# Reading a nanobody interface with a DUF3240 protein

Target, a DUF3240 domain-containing protein from a Gammaproteobacteria bacterium: MNDTEALVTLNVPPDLEEQIVDWLLAREDGTGFTSFPVYGHSTSHAGLSPTEQVTGRQRRQQFQIQIRADNVNAFIDNVRQSFGAAGIHYWVLPLTLGGHLAAPT

Starting nanobody: QVQLVETGGGLVQAGGSLRLSCATSGFDISKNSGGWYRQAPGKERELVASISSSGIKIYADSVKGRFTISRDNAKNTISLEMNSLKPDDTAVYYCNIFRPSTNKGNNWGQGTQVTVSS

The site is mostly helical. Target residues Asp15, Leu16, Glu18, Gln19 and Asp22 meet the nanobody's CDR2, with CDR1 also reaching Gln19 and Asp22. CDR3 lies against target Gln19, Trp23, Ala26, Arg27, Asn78 and Phe83, while framework Tyr37 hydrogen-bonds to the backbone of target Ser82. Numbering runs sequentially along each chain.

All structures and binding outcomes here are computed, and none has been checked by experiment. Each step edits the baseline, the best nanobody so far.

## Step 1

Does serine in place of Gly105 enhance binding?

Prediction: No, binding is essentially unaltered. This CDR3 glycine only grazes target Gln81, and serine finds no lasting partner. Gly105 stays.

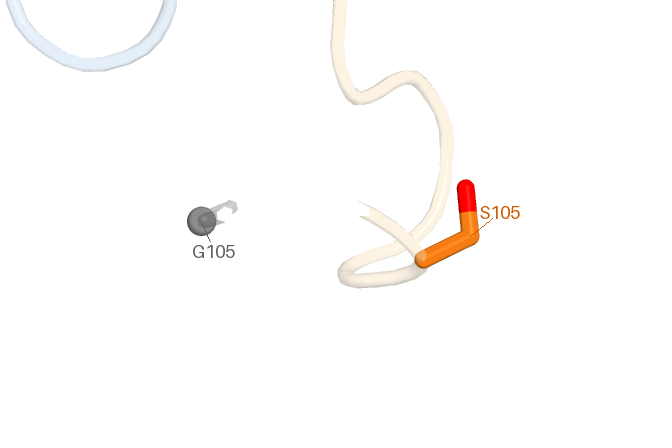
Serine in place of Gly105, with old side chains gray, new ones orange and target residues blue, though none is near enough to draw here. In every panel, a dashed line is a polar contact in that particular model; only those that persist from model to model count as bonds in the text.

## Step 2

Does tyrosine in place of Ile58 damage binding?

Prediction: It doesn't; binding improves. In CDR2, isoleucine packs against target Asp15, Leu16 and Gln19. Tyrosine keeps Asp15 and Leu16 but trades Gln19 for Ala86, and nanobody Tyr37 settles against target Ser82. A slightly different seating may explain the gain. Tyr58 joins the baseline.

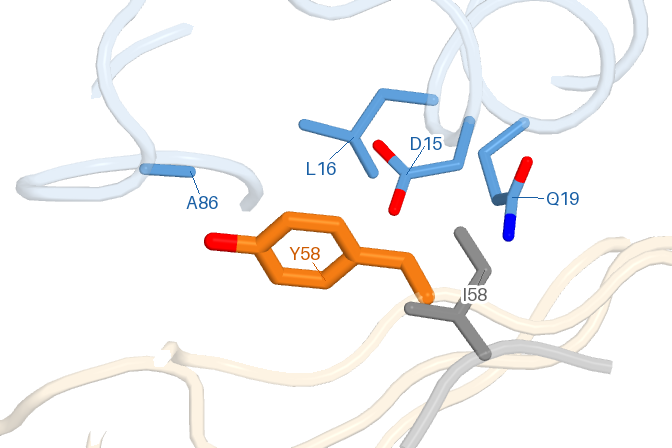
Tyrosine in place of Ile58, with target Asp15, Leu16, Gln19 and Ala86.

## Step 3

Is binding impaired by glycine in place of Ser101?

Prediction: No, it's preserved. The backbone of this CDR3 serine hydrogen-bonds to target Asn78, which glycine merely brushes. That bond seems dispensable. The baseline stands.

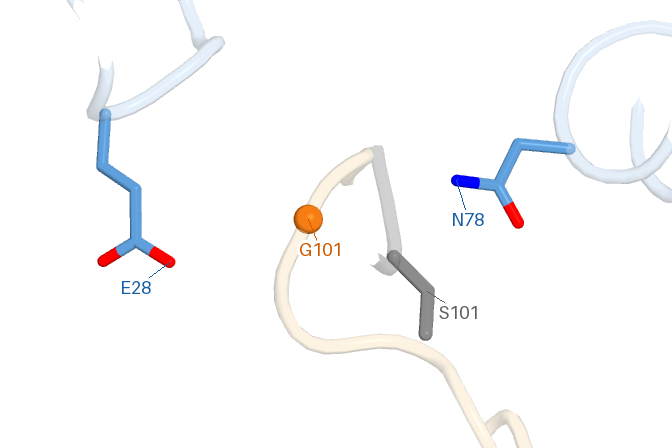
Glycine in place of Ser101, with target Glu28 and Asn78.

## Step 4

Is valine in place of Ser101 harmful or helpful?

Prediction: Neither, apparently. Valine also gives up the bond to target Asn78, and its branched, nonpolar side chain finds no firm packing. Ser101 remains.

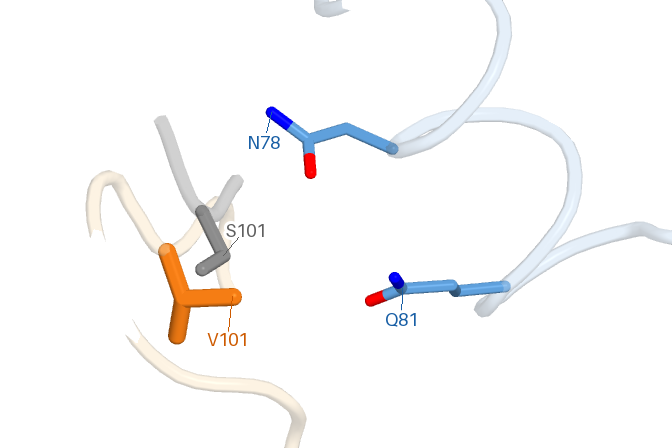
Valine in place of Ser101, with target Asn78 and Gln81.

## Step 5

Does lysine in place of Ser52 enhance binding?

Prediction: No, it reduces binding sharply. This CDR2 serine fits against target Glu18 and Gln19. A positive charge might seem suited to the acidic surroundings, but lysine yields no reliable model of the complex. Its length may be the problem. Ser52 stays.

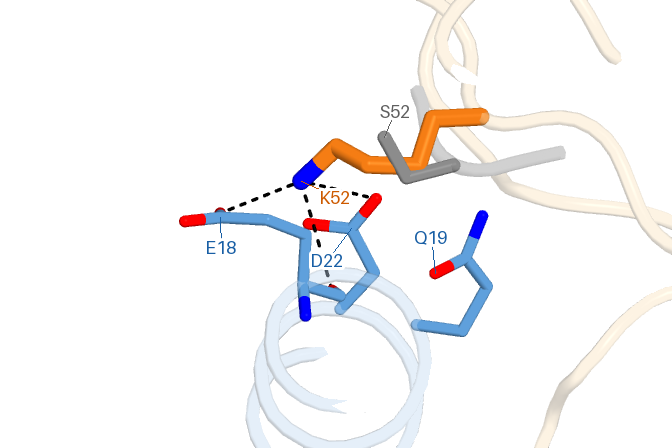
Lysine in place of Ser52, with target Glu18, Gln19 and Asp22.

## Step 6

Does histidine in place of Ser54 damage binding?

Prediction: It doesn't; binding is stable. Both residues only skim target Glu18, so this CDR2 position probably has room for a ring but little use for one. The baseline is unchanged.

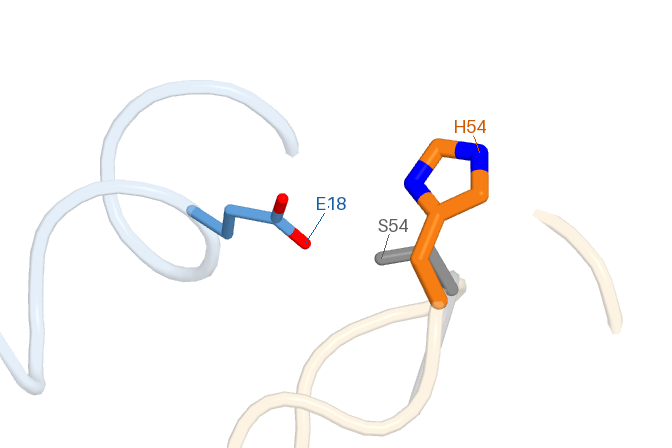
Histidine in place of Ser54, with target Glu18.

## Step 7

Is binding impaired by alanine in place of Ser33?

Prediction: No, it's preserved. In CDR1, serine packs against target Gln19 and hydrogen-bonds to Asp22. Alanine lacks the hydroxyl but rests against both, suggesting that a close fit is enough. Ser33 is retained.

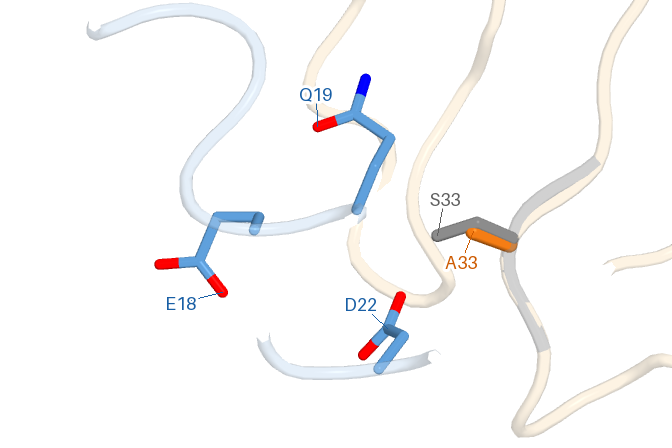
Alanine in place of Ser33, with target Glu18, Gln19 and Asp22.

## Step 8

Is histidine in place of Ser52 harmful or helpful?

Prediction: Harmful, apparently. Histidine keeps serine's packing against target Glu18 and Gln19 and adds a hydrogen bond to Asp22, while nanobody Tyr58 reaches target Pro13. However, nanobody Ser33 loses its Gln19 packing and its Asp22 bond, and the Ser53 backbone also releases Asp22. The larger residue seems to displace its neighbors. Ser52 stays.

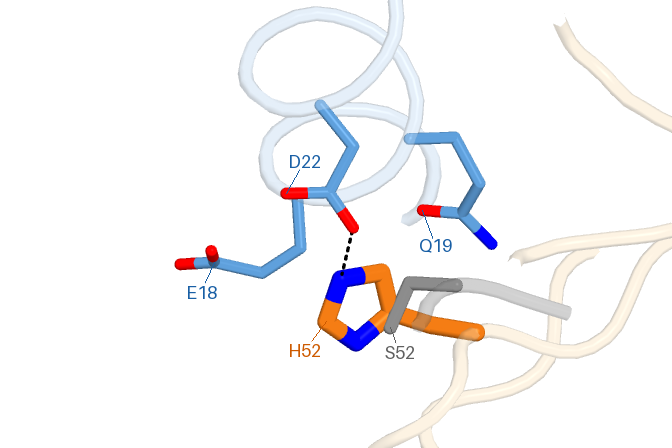
Histidine in place of Ser52, with target Glu18, Gln19 and Asp22.

## Step 9

Does tyrosine in place of Arg99 enhance binding?

Prediction: No, binding is about the same. This CDR3 arginine lightly touches target Trp23 and Ser82. Tyrosine packs against Ala26 and hydrogen-bonds to Glu28, yet these new contacts bring no clear benefit. Arg99 remains.

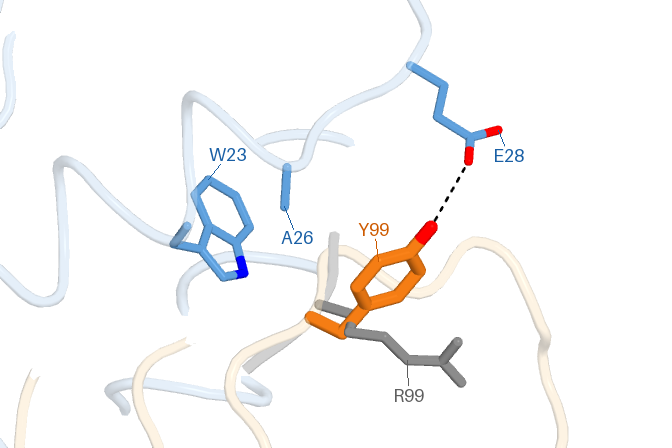
Tyrosine in place of Arg99, with target Trp23, Ala26 and Glu28.

## Step 10

Does leucine in place of Phe98 damage binding?

Prediction: It doesn't; binding improves greatly. Both CDR3 side chains pack against target Gln19 and Phe83. With leucine, the nanobody gains backbone hydrogen bonds from Ser50 to target Gln19 and from Arg99 to target Ser82. The smaller hydrophobic residue may let the surfaces sit closer. Leu98 joins Tyr58 in the baseline.

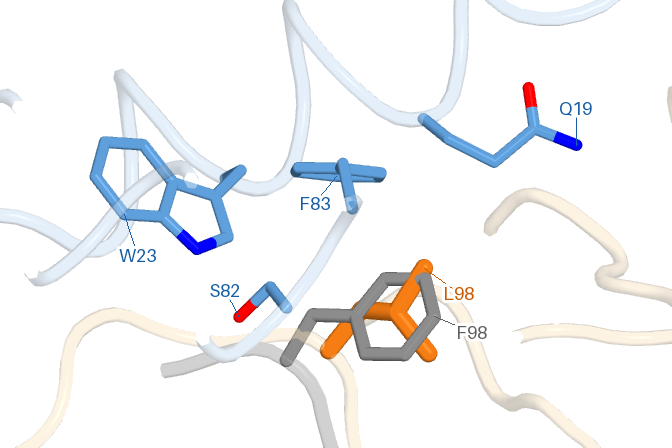
Leucine in place of Phe98, with target Gln19, Trp23, Ser82 and Phe83.

## Step 11

Is binding impaired by arginine in place of Asn103?

Prediction: No, it's preserved. Neither residue makes sustained contact from this part of CDR3, so the added charge probably goes unused. Asn103 stays.

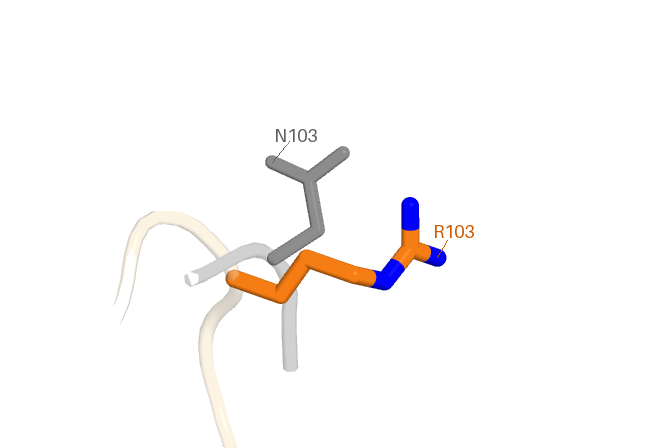
Arginine in place of Asn103, with no target residue near enough to draw.

## Step 12

On the Leu98 baseline, is glycine in place of Ser101 harmful or helpful?

Prediction: Neither, apparently. The bond to target Asn78 disappears again, and CDR3 contacts shift. Leu98 leaves target Gln19, Pro100 leaves target Ala26, and Arg99 loses its bond to target Ser82. In exchange, nanobody Asn103 packs and bonds with Ser82, and Lys104 meets target Gln81. Gains and losses seem to cancel, and Ser101 remains.

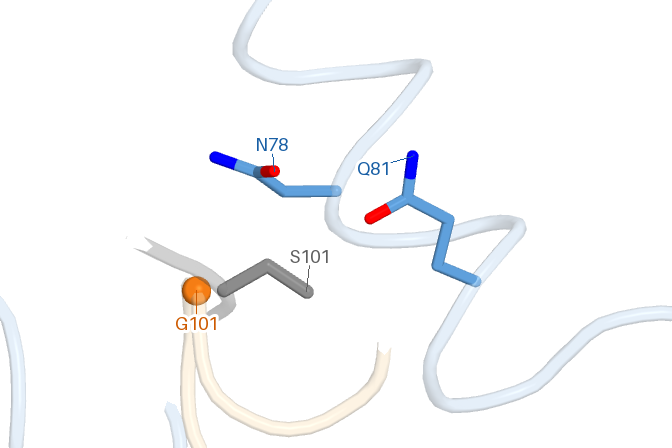
Glycine in place of Ser101, with target Asn78 and Gln81.

## Step 13

Does alanine in place of Arg99 enhance binding?

Prediction: No, binding is essentially unaltered. The bond to target Ser82 comes from the backbone, so alanine can keep it. Nanobody Asn103 gains packing against target Ala26 and Arg27 and bonds to the Arg27 backbone, while nanobody Ser50 loses its backbone bond to target Gln19. Arginine's side chain looks unnecessary, but the baseline stands.

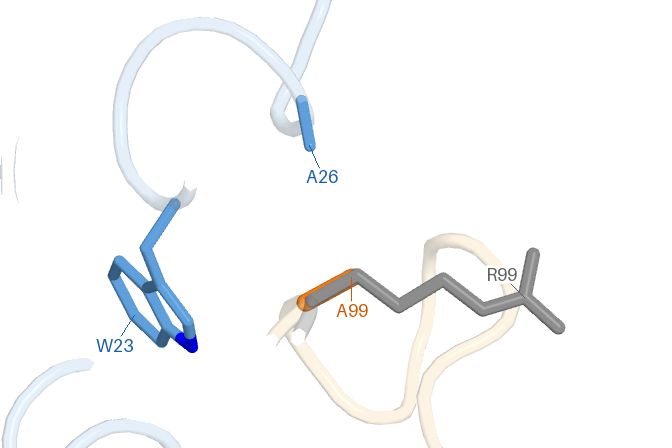
Alanine in place of Arg99, with target Trp23 and Ala26.

## Step 14

Does tyrosine in place of Thr102 damage binding?

Prediction: It doesn't; binding is stable. This CDR3 threonine has no regular partner, and even the longer tyrosine only grazes target Arg27, Glu28 and Asn78. Thr102 stays.

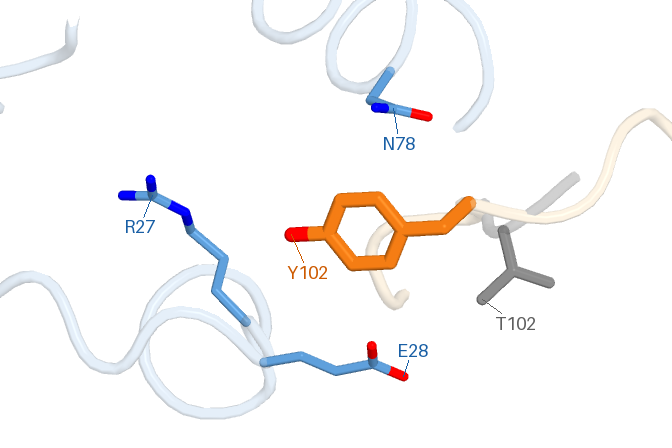
Tyrosine in place of Thr102, with target Arg27, Glu28 and Asn78.

## Step 15

Is binding impaired by tyrosine in place of Pro100?

Prediction: Yes, impaired. Proline nestles against target Trp23, Ala26 and Arg27. Tyrosine loses Ala26 but reaches Phe75 and Asn78, and the backbone bond from nanobody Arg99 switches from target Ser82 to Trp23. Proline's compact, rigid ring may hold CDR3 in a better shape. Pro100 is retained.

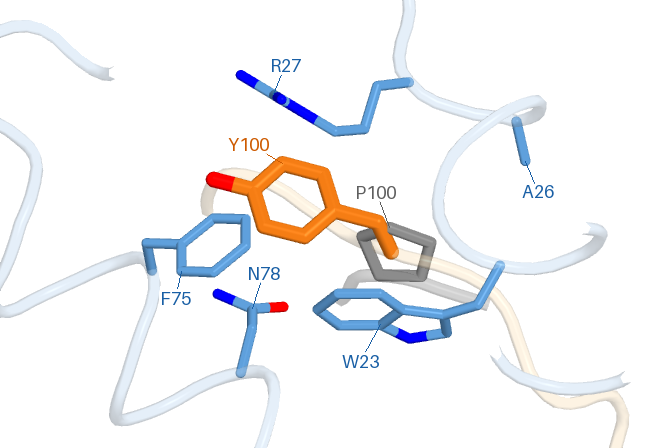
Tyrosine in place of Pro100, with target Trp23, Ala26, Arg27, Phe75 and Asn78.

## Step 16

Is aspartate in place of Tyr58 harmful or helpful?

Prediction: Neither, apparently. Both pack against target Asp15 and Leu16. Aspartate puts a like charge beside Asp15, and nanobody Ser50 loses its backbone bond to target Gln19, so the contacts do not explain the tolerance. Tyr58 stays, though its ring seems inessential on this baseline.

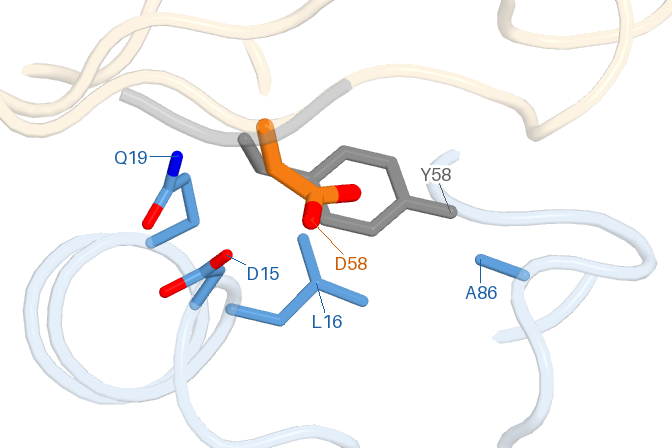
Aspartate in place of Tyr58, with target Asp15, Leu16, Gln19 and Ala86.

## Step 17

Does tyrosine in place of Ser52 enhance binding?

Prediction: No, it reduces binding severely. Serine sits snugly against target Glu18 and Gln19, whereas tyrosine gives no dependable bound arrangement. Together with lysine and histidine, this points to a lack of space. Ser52 remains.

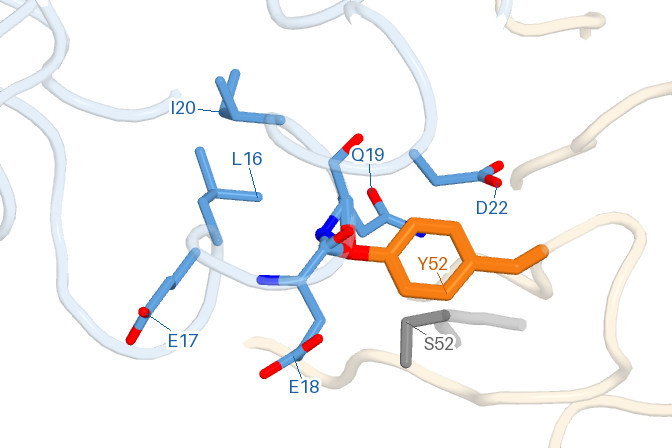
Tyrosine in place of Ser52, with target Leu16, Glu17, Glu18, Gln19, Ile20 and Asp22.

## Step 18

On the Leu98 baseline, does tyrosine in place of Arg99 damage binding?

Prediction: It doesn't; binding is stable. Tyrosine again packs against target Ala26, but the backbone bond to Ser82 goes, as does the bond from nanobody Ser101 to target Asn78. The trade appears even, and Arg99 stays.

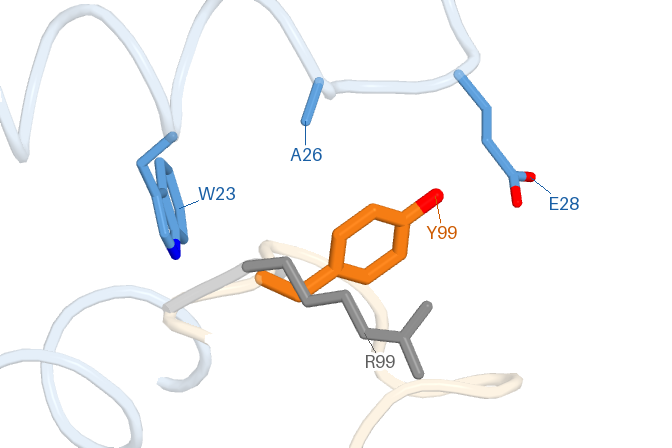
Tyrosine in place of Arg99, with target Trp23, Ala26 and Glu28.

## What this target wants

The best design carries tyrosine in place of Ile58 and leucine in place of Phe98. It is predicted to bind far better than the starting nanobody, with moderate confidence in the modelled interface.

Final nanobody: QVQLVETGGGLVQAGGSLRLSCATSGFDISKNSGGWYRQAPGKERELVASISSSGIKYYADSVKGRFTISRDNAKNTISLEMNSLKPDDTAVYYCNILRPSTNKGNNWGQGTQVTVSS

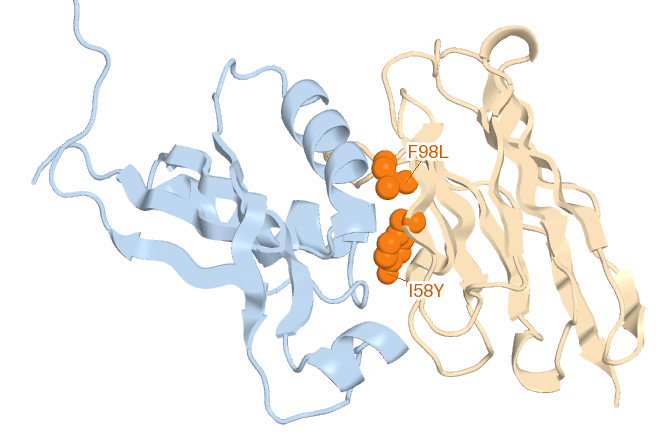
The final complex, with the target pale blue, the nanobody pale orange and the edited side chains as orange spheres.

The predictions favor small residues against the target helix bearing Glu18, Gln19 and Asp22. Nanobody Ser33, Ser50 and Ser53 supply hydrogen bonds there, with Ser52 and Ile56 packing alongside, although alanine also serves at position 33. Tyrosine is preferred to isoleucine at position 58, beside target Asp15 and Leu16, but aspartate is tolerated once Leu98 is present.

In CDR3, the models favor leucine over phenylalanine at position 98, against target Gln19 and Phe83, and proline at position 100, against Trp23, Ala26 and Arg27. Framework Tyr37, never edited, engages target Ser82. Nanobody positions 54, 99, 101, 102, 103 and 105 accept the substitutions tried without predicted gain.

The edits to avoid are large side chains at position 52 and tyrosine at position 100. Extra contacts alone do not ensure better predicted binding, especially when neighboring residues lose theirs.